The target was the aldehyde-activating protein from Pseudomonadota, and the binder was a 65-residue minibinder.

Target sequence: MTISTGGCLCGQVSYDLEQESVLSAIHCHCLDCQKSTGSGKATIVAIPEKNLEIRGALKYYSVVGTDGATIERGFCENCGSPIISAAIGPAEWEGIKFIKAGSLDDSSWISVETNIWKSTARHWDEVREELTTFEQNLKV
Starting binder sequence: GSSDHEEAIILILINHLRRQSKRRGFSEKKFKRLAKKFKRRFRKSSKKNKVAAYDIAMEVLEEAA

Predicted complex (target, then binder):
């Protein structure tokens, strides 16, 4: 069992996660991810909530998505660093959190599998085309 | 539609089960049985009960020990 650590820029938020419990790592190019990170995408790491321990004060902002699910995004109340998100509503996603990969102290072990929302990707933040890529949400 | 969300979580969890199977030394045949069982159990669950997909995947994995 390998424990990975992370947190916000100012250090007031920190977390531990079990590296082997990570379900997937995804580049999301949607406009909400762009605006909430100030970047061309969010790289997110899906992990069961029971394998993640967060300490410190997070502030949350919620947006209702096009599919009716609410996306809740947590960021440090002091420095603004985006840390975590969750899909609220769909039962199949209950208990799963998405950590922003940029908040990890050491992210060298992450292997991104998928791009989603290529349709809104920016030319100045190029999409890695060799990854599995969806124009919008994940599809099979 | 709602089927897109189900297919998304299925894909993620199948890949997770594949990695967990490799870590535990399971054969490719055993992994494929686990994946089939997970998909069948999850599809039944999502129609009648609101059960987290991750819990179902872990149950299937633990039963194969």
């Amino acid at each position: 069992m390998t424990i990975s650590t992370g947190g916000c820029l100012c250090g007031q938020v920190s977390y531990d996660l079990e590296q082997e419990s990570v379900l997937s790592a995804i580049h999301c190019h949607c406009l909400d991810c762009q605006k909430s990170t100030g970047s061309g995408k969010a790289t997110i790491v899906a992990i069961p909530e029971k394998n993640l321990e967060i300490r410190g004060a997070l502030k949350y902002y919620s947006v209702v998505g096009t599919d009716g699910a609410t996306i809740e995004r947590g960021f440090c109340e002091n420095c603004g660093s985006p840390i975590i998100s969750a899909a609220i509503g769909p039962a199949e996603w209950e208990g799963i959190k998405f950590i922003k990969a940029g908040s990890l102290d050491d992210s060298s072990w992450i292997s991104v599998e998928t791009n989603i929302w290529k349709s809104t990707a920016r030319h100045w933040d190029e999409v890695r085309e060799e990854l599995t890529t969806f124009e919008q949400n994940l599809k099979v | 539609g709602s089927s897109d969300h189900e297919e998304a979580i299925i894909l993620i969890l199948i890949n997770h089960l594949r990695r967990q199977s490799k870590r535990r030394g399971f054969s490719e045949k055993k992994f494929k049985r686990l994946a089939k069982k997970f998909k069948r159990r999850f599809r039944k669950s999502s129609k009648k009960n609101k059960v987290a997909a991750y819990d179902i995947a872990m149950e299937v994995l633990e039963e194969a020990a």

Every structure and every outcome described here was computed; none of the binding was measured in an assay.

## L13P

The first variant carried a single mutation, L13P, in helix 1 of the starting design, which was also the best design so far. Provided L13P was present, the binder's hold on the target was predicted to loosen. In the starting design, the binder's L13 set its greasy side chain against the target's L23, one nonpolar surface against another. With P13, the modelling did not settle on a placement that could be trusted, so there are no new contacts to read. A likely reason is that proline fits poorly inside a helix, because its ring leaves the backbone without the NH that helical hydrogen bonding uses. The starting design remained the best so far.

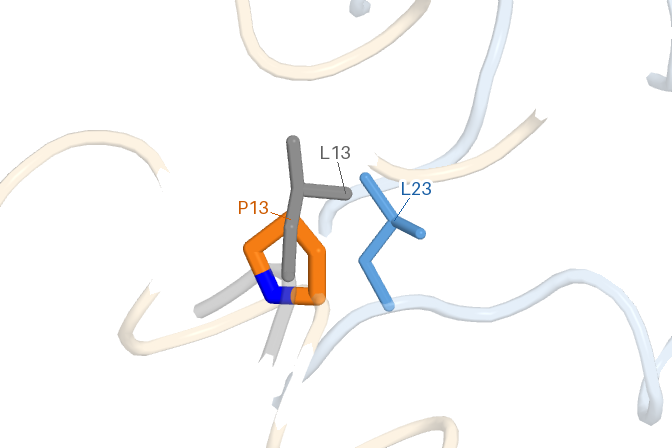
Close-up of L13P beside the target's L23, with the old side chain in gray, the new one in orange and the target in blue. Each close-up shows one of several predicted models, with close polar atoms joined by dashes; the discussion ignores those that don't recur across predictions.

## H5N

The next variant changed H5 to asparagine near the start of helix 1. It was H5N whose consequences for binding were predicted here: binding held, at about the same level as before. The binder's H5 had made only light contact with the target's D67, E92 and W93. N5 sat more firmly against P90 and W93 and formed a hydrogen bond with W93. Meanwhile the binder's E6 came close to the target's E92, placing two negative charges near each other. That repulsion may have offset the gain, though the contacts cannot prove it. The mutation was not carried forward.

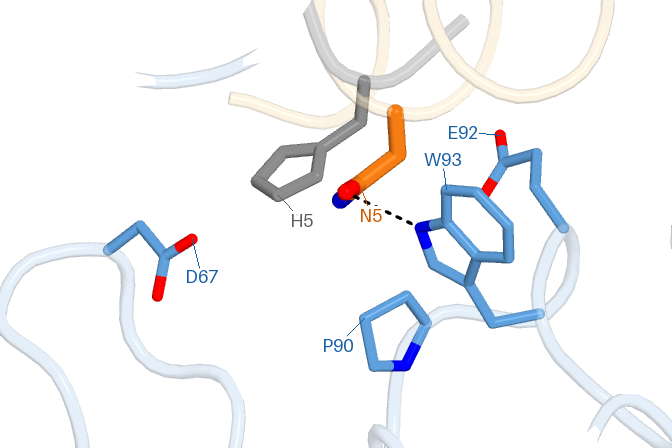
Close-up of H5N with the target's D67, P90, E92 and W93.

## A53P

A53 lies near the beginning of the binder's helix 3, and this variant replaced it with proline. Computationally, the binder carrying A53P bound comparably to the best design so far. The small A53 had only brushed the target's E92, whereas P53 rested against it, and the binder's H5 gained a hydrogen bond to the target's W93. Neither change moved the prediction noticeably. Proline is often tolerated in the first turn of a helix, which may be why it did no predicted harm here. The starting design stayed the best so far.

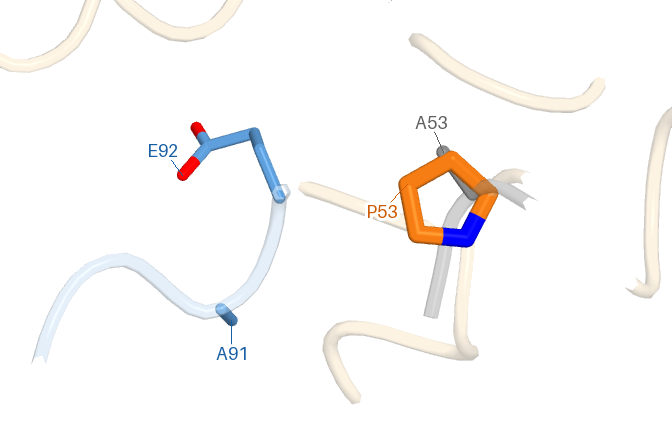
Close-up of A53P with the target's A91 and E92.

## S46V

This variant changed S46, in helix 2 of the binder, to valine. S46V was predicted to leave the binder about as potent at binding the target as the best design so far. Neither S46 nor V46 had a lasting contact with the target, so exchanging a small polar side chain for a nonpolar one altered nothing at the interface itself. The simplest inference is that position 46 lies too far from the target to matter directly. The mutation was not kept.

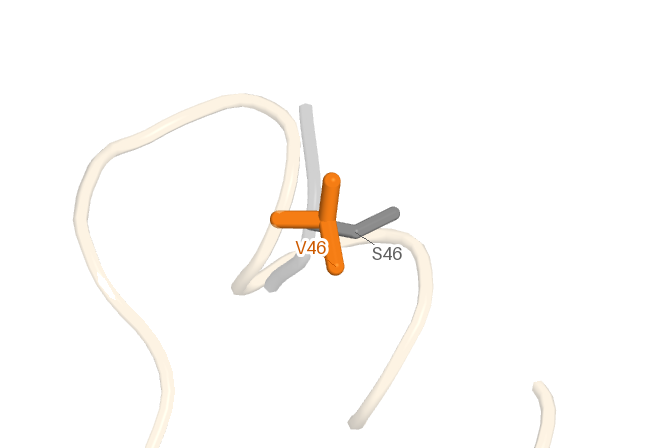
Close-up of S46V, where no target residue is close enough to be drawn.

## L11F/H16F/V51A

Three mutations came together in this variant: L11F and H16F in helix 1, and V51A in the loop before helix 3. Provided L11F/H16F/V51A was present, the binder's hold on the target was predicted to tighten by a large margin.

L11 had packed against the target's F134; F11 reached F134, L138 and V140. H16 had touched L23 and hydrogen-bonded to the backbone of V22; F16 gave up that hydrogen bond but kept its contact with L23. Position 51 had no steady target contact before or after. Elsewhere, the binder's H5 gained a hydrogen bond to W93, and its I9 reached I96.

Larger aromatic side chains offer more nonpolar surface to a greasy patch, which may have helped. Because the three mutations were never separated, however, none can be given the credit. All three were carried forward in the new best design so far.

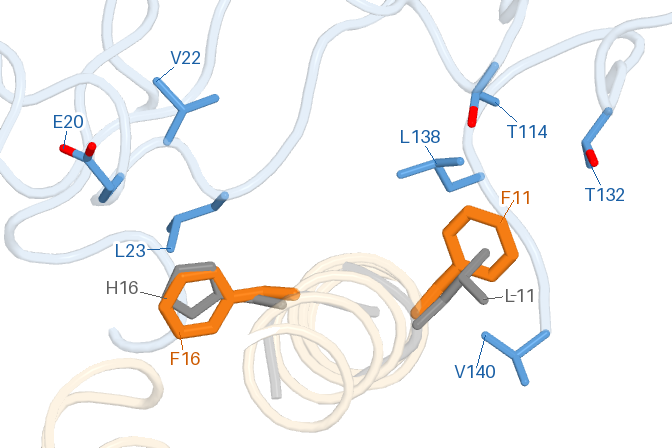
Close-up of L11F and H16F with the target's E20, V22, L23, T114, T132, L138 and V140.

## R19S

The next variant, built on that new best, replaced R19 in helix 1 with serine. It was R19S whose consequences for binding were predicted here: binding worsened. The binder's R19 had hydrogen-bonded to the backbone of the target's V22 and L23 and formed a salt bridge with E113. S19 had no steady contact with the target. Some new contacts appeared nearby: F11 against T114, I12 against I26, and a hydrogen bond from N15 to E113. They did not make up the difference. Serine is short and uncharged, so it probably could not replace what the long, positive arginine had supplied. R19 was retained.

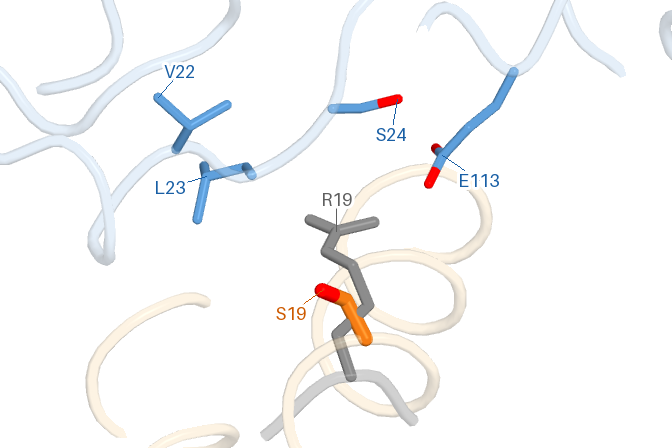
Close-up of R19S with the target's V22, L23, S24 and E113.

## S2Q

S2 sits in the loose stretch before helix 1, and here it became glutamine. Computationally, the binder carrying S2Q bound comparably to the best design so far. S2 had made only slight contact with the target's E92, while the longer Q2 formed a hydrogen bond with it. One added polar contact at the edge of the binder evidently did not shift the prediction. It may be that a flexible end pays for such a bond by giving up its freedom to move. The best design so far was unchanged.

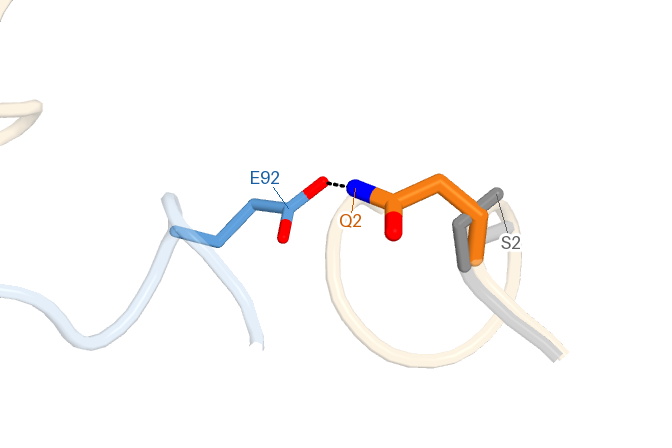
Close-up of S2Q with the target's E92.

## E6P/N15V/R23M

This variant combined three mutations in helix 1: E6P, N15V and R23M. Together, E6P/N15V/R23M was predicted to render the binder less potent at binding the target than the best design so far.

P6, like E6, made only slight contact with the target's E92. V15 settled more closely on E113 than N15 had, but this put a nonpolar side chain against a charged one. M23 largely lost the contact that R23 had made with E20. The binder's H5 also lost its hold on P90, E92 and W93, while I12 gained I26.

Losing the positive charge of R23 beside the negative E20 may have contributed, but the trio cannot be untangled. None of the three was kept.

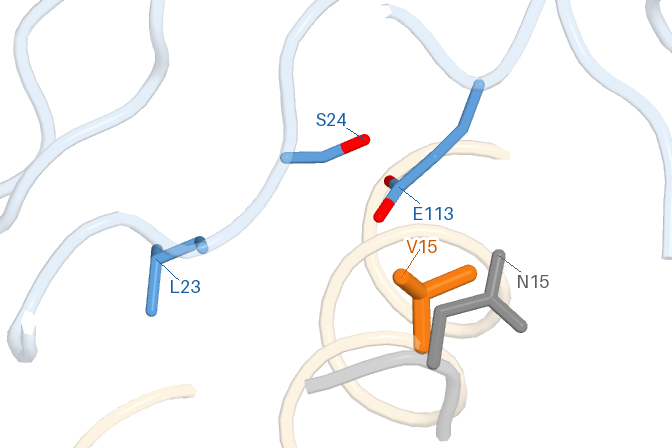
Close-up of N15V with the target's L23, S24 and E113.

## R19V

Position 19 was changed again, this time to valine. Provided R19V was present, the binder's hold on the target was predicted to loosen. As with serine, the new side chain had no steady target contact, and the arginine's hydrogen bonds to the backbone of V22 and L23 and its salt bridge with E113 were gone. The binder's I9 also lost its contact with the target's I96. Serine is polar and valine is not, yet both fell short, which suggests that this spot needs arginine's charge and reach. The best design so far kept R19.

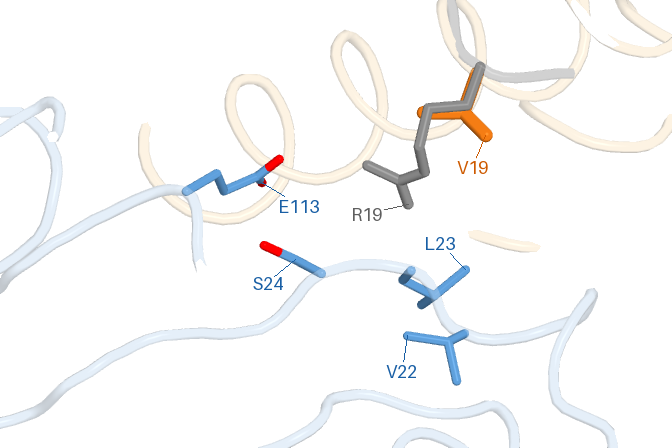
Close-up of R19V with the target's V22, L23, S24 and E113.

## I12Y

This variant placed tyrosine at position 12, in the middle of helix 1. It was I12Y whose consequences for binding were predicted here: binding worsened greatly. The binder's I12 had been in contact with four target residues, L23, S24, W93 and L138. With Y12, the model gave no dependable arrangement of the two proteins, so the new contacts cannot be described. Tyrosine is bulkier than isoleucine and carries a polar hydroxyl, and a closely surrounded site may not have had room for it. I12 stayed.

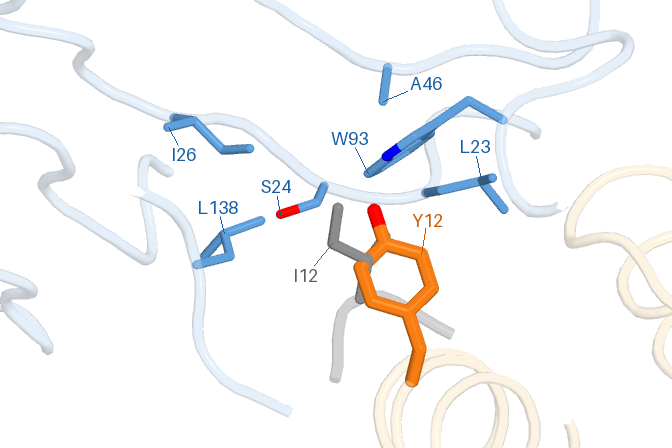
Close-up of I12Y with the target's L23, S24, I26, A46, W93 and L138.

## D4Y/R19G/Y54L

Three mutations were made at once: D4Y and R19G in helix 1, and Y54L in helix 3. Computationally, the binder carrying D4Y/R19G/Y54L bound far less favorably than the best design so far.

D4 had only grazed the target's L138. R19 had made its usual hydrogen bonds and salt bridge, and Y54 had packed against L23, P48 and K50 of the target. The new complex was not modelled reliably enough to show what replaced them. Glycine has no side chain with which to do arginine's work, and the two single mutations at R19 were also predicted to weaken binding, so R19G probably contributed. The shares of D4Y and Y54L remain unknown. The variant was set aside.

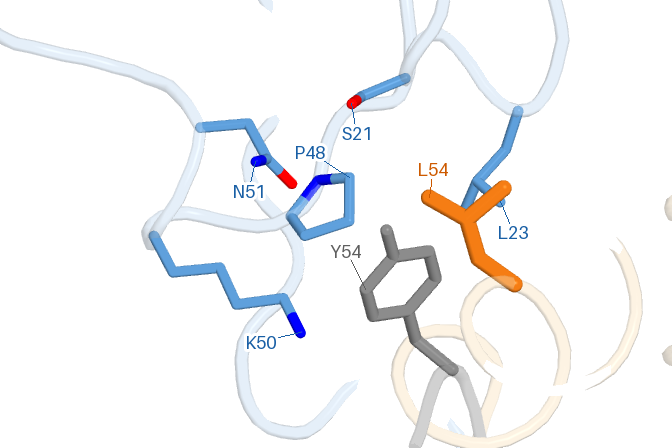
Close-up of Y54L with the target's S21, L23, P48, K50 and N51.

## A8G/N15Q/Y54A

This variant joined A8G and N15Q in helix 1 with Y54A in helix 3. A8G/N15Q/Y54A was predicted to render the binder less potent at binding the target than the best design so far.

A8 had packed on the target's W93 and L138, and G8 touched them only lightly. Position 15 stayed at the fringe of E113 with either side chain. A54 kept only faint contact with L23 and I96, where Y54 had covered L23, P48 and K50. H5 lost its contacts with W93, though I12 gained I26.

Two of the mutations trimmed side chains, and the lost contact surface is a plausible reason for the decline. Which mutation mattered most cannot be told. None was carried forward.

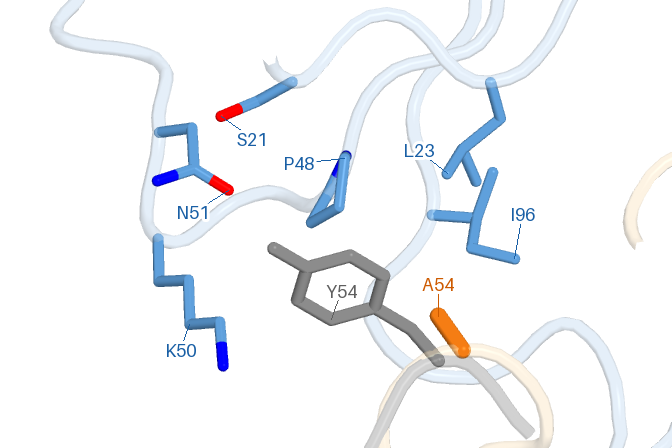
Close-up of Y54A with the target's S21, L23, P48, K50, N51 and I96.

## E6Y/L13R/Y54A

Here E6Y and L13R in helix 1 were combined with Y54A in helix 3. Provided E6Y/L13R/Y54A was present, the binder's hold on the target was predicted to loosen greatly.

Before the change, E6 lay at the margin of the target's E92, L13 packed on L23, and Y54 packed on L23, P48 and K50. No trustworthy pose emerged afterward, so the new contacts are unknown. L13R put a positive charge where a nonpolar side chain had faced a leucine, a poor chemical match that may have hurt. Still, the three effects were not isolated. The best design so far was unchanged.

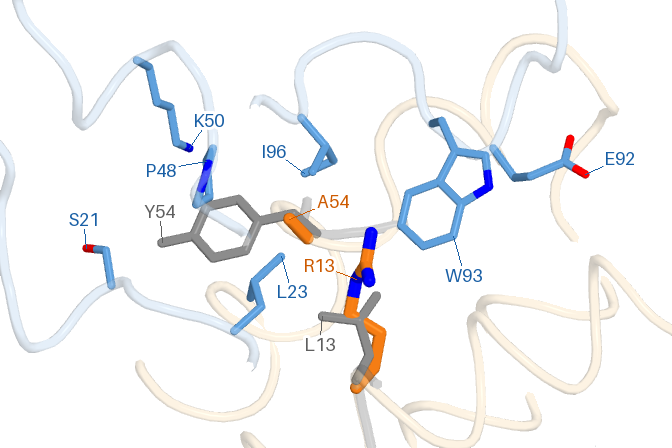
Close-up of Y54A and L13R with the target's S21, L23, P48, K50, E92, W93 and I96.

## I9V

This variant made one small change in helix 1, shortening I9 to valine. It was I9V whose consequences for binding were predicted here: binding improved by a large margin. V9 kept I9's contacts with the target's E92 and W93 but no longer reached I96. Elsewhere, the binder's H5 packed on D67, and Y54 gained a hydrogen bond to N51. The smaller side chain may have let the surrounding residues settle better, but these contacts alone do not clearly explain so large a gain. I9V was carried forward, joining L11F, H16F and V51A in the new best design so far.

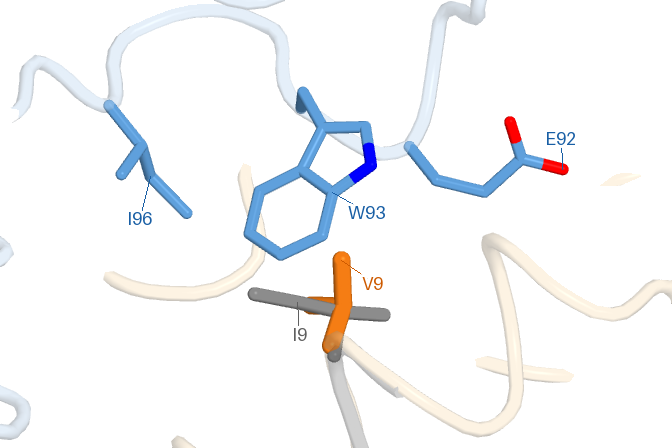
Close-up of I9V with the target's E92, W93 and I96.

## A8M/F16V/Y54F

Three mutations were added to the new best: A8M and F16V in helix 1, and Y54F in helix 3. Computationally, the binder carrying A8M/F16V/Y54F bound far less favorably than the best design so far.

M8 touched the same target residues as A8, W93 and L138. V16 kept L23 but lost the contact F16 had made with S21. F54 still packed on L23 and P48 but lost K50 and the hydrogen bond to N51, as expected for a tyrosine stripped of its hydroxyl. H5 lost its hydrogen bonds to W93 and to the backbone of D67, and I12 lost L138.

The losses were spread widely, so no single mutation can be blamed. All three were dropped.

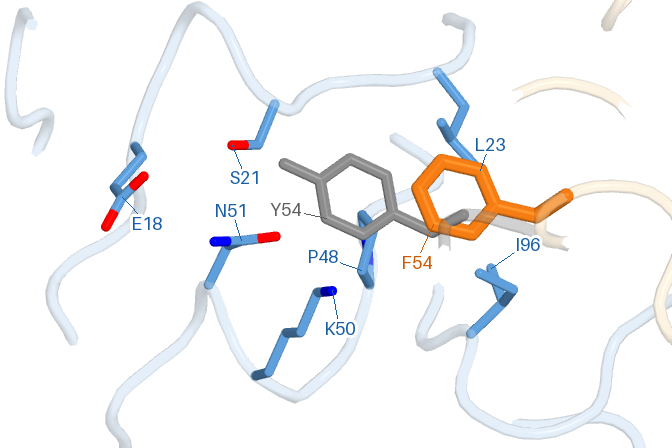
Close-up of Y54F with the target's E18, S21, L23, P48, K50, N51 and I96.

## K50Y

The binder's K50, in the loop before helix 3, was changed to tyrosine. K50Y was predicted to render the binder less potent at binding the target than the best design so far.

K50 had packed on the target's A91 and E92. Y50 touched more of the target, namely L23, E92, W93 and I96, and its backbone hydrogen-bonded to the backbone of E92. F11 also gained T132, and N49 gained E92. Against this, H5 lost its contacts with D67 and P90. Losing lysine's positive charge beside the negative E92 may have counted too, but the contacts do not settle the matter. K50 was kept.

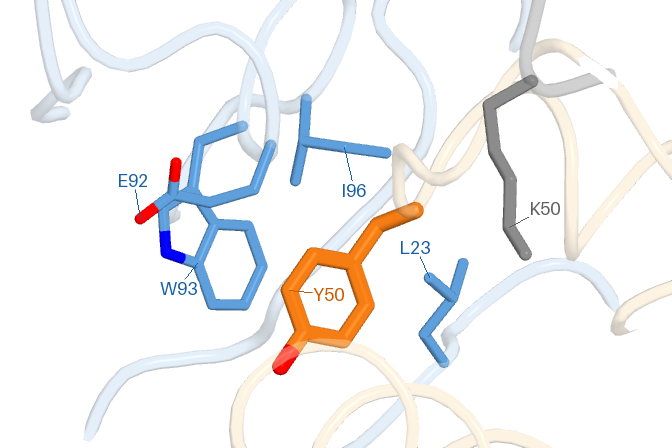
Close-up of K50Y, with the old binder laid onto the new pose, and the target's L23, E92, W93 and I96.

## The final design

The overall best was the design carrying I9V/L11F/H16F/V51A, predicted to bind far better than the starting design.

Final binder sequence: GSSDHEEAVIFILINFLRRQSKRRGFSEKKFKRLAKKFKRRFRKSSKKNKAAAYDIAMEVLEEAA

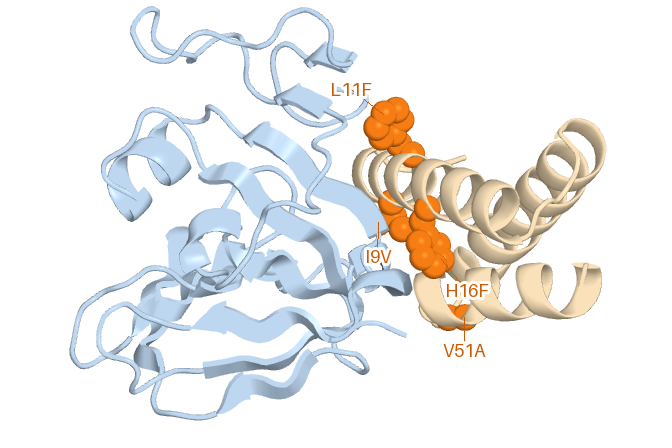
The whole final complex, with the target in pale blue, the binder in pale orange and the side chains that differ from the start as orange spheres.

## What this target wants from a binder

The predictions favor a binder whose helix 1 lays a nonpolar face on the target's L23, W93, F134 and L138. Position 12 should stay isoleucine, since tyrosine was predicted to be far worse. Position 13 suits leucine: proline weakened the predicted binding, and arginine appeared in a variant that fared much worse. At position 9, valine was favored over isoleucine. Phenylalanine at 11 and 16 belonged to a strongly favored trio, though its separate worth at either site is untested.

Around that greasy face, polar contacts matter. R19 has the clearest case: serine and valine each weakened the predicted binding, and glycine appeared in a variant that did much worse. The site wants a long, positive side chain that can reach E113 and the backbone of V22 and L23. Y54 is best kept as well, because every variant that replaced it lost ground, although always alongside other mutations. The same caution applies to A8. Lysine is favored over tyrosine at position 50.

Other places were forgiving. H5N, S2Q, S46V and A53P each left the prediction about where it was. What to avoid is proline in the middle of helix 1, extra bulk at position 12 and the loss of R19's charge. Nor should contacts simply be counted: K50Y gained several and was still predicted to bind less well, while I9V gave one up and was predicted to bind far better.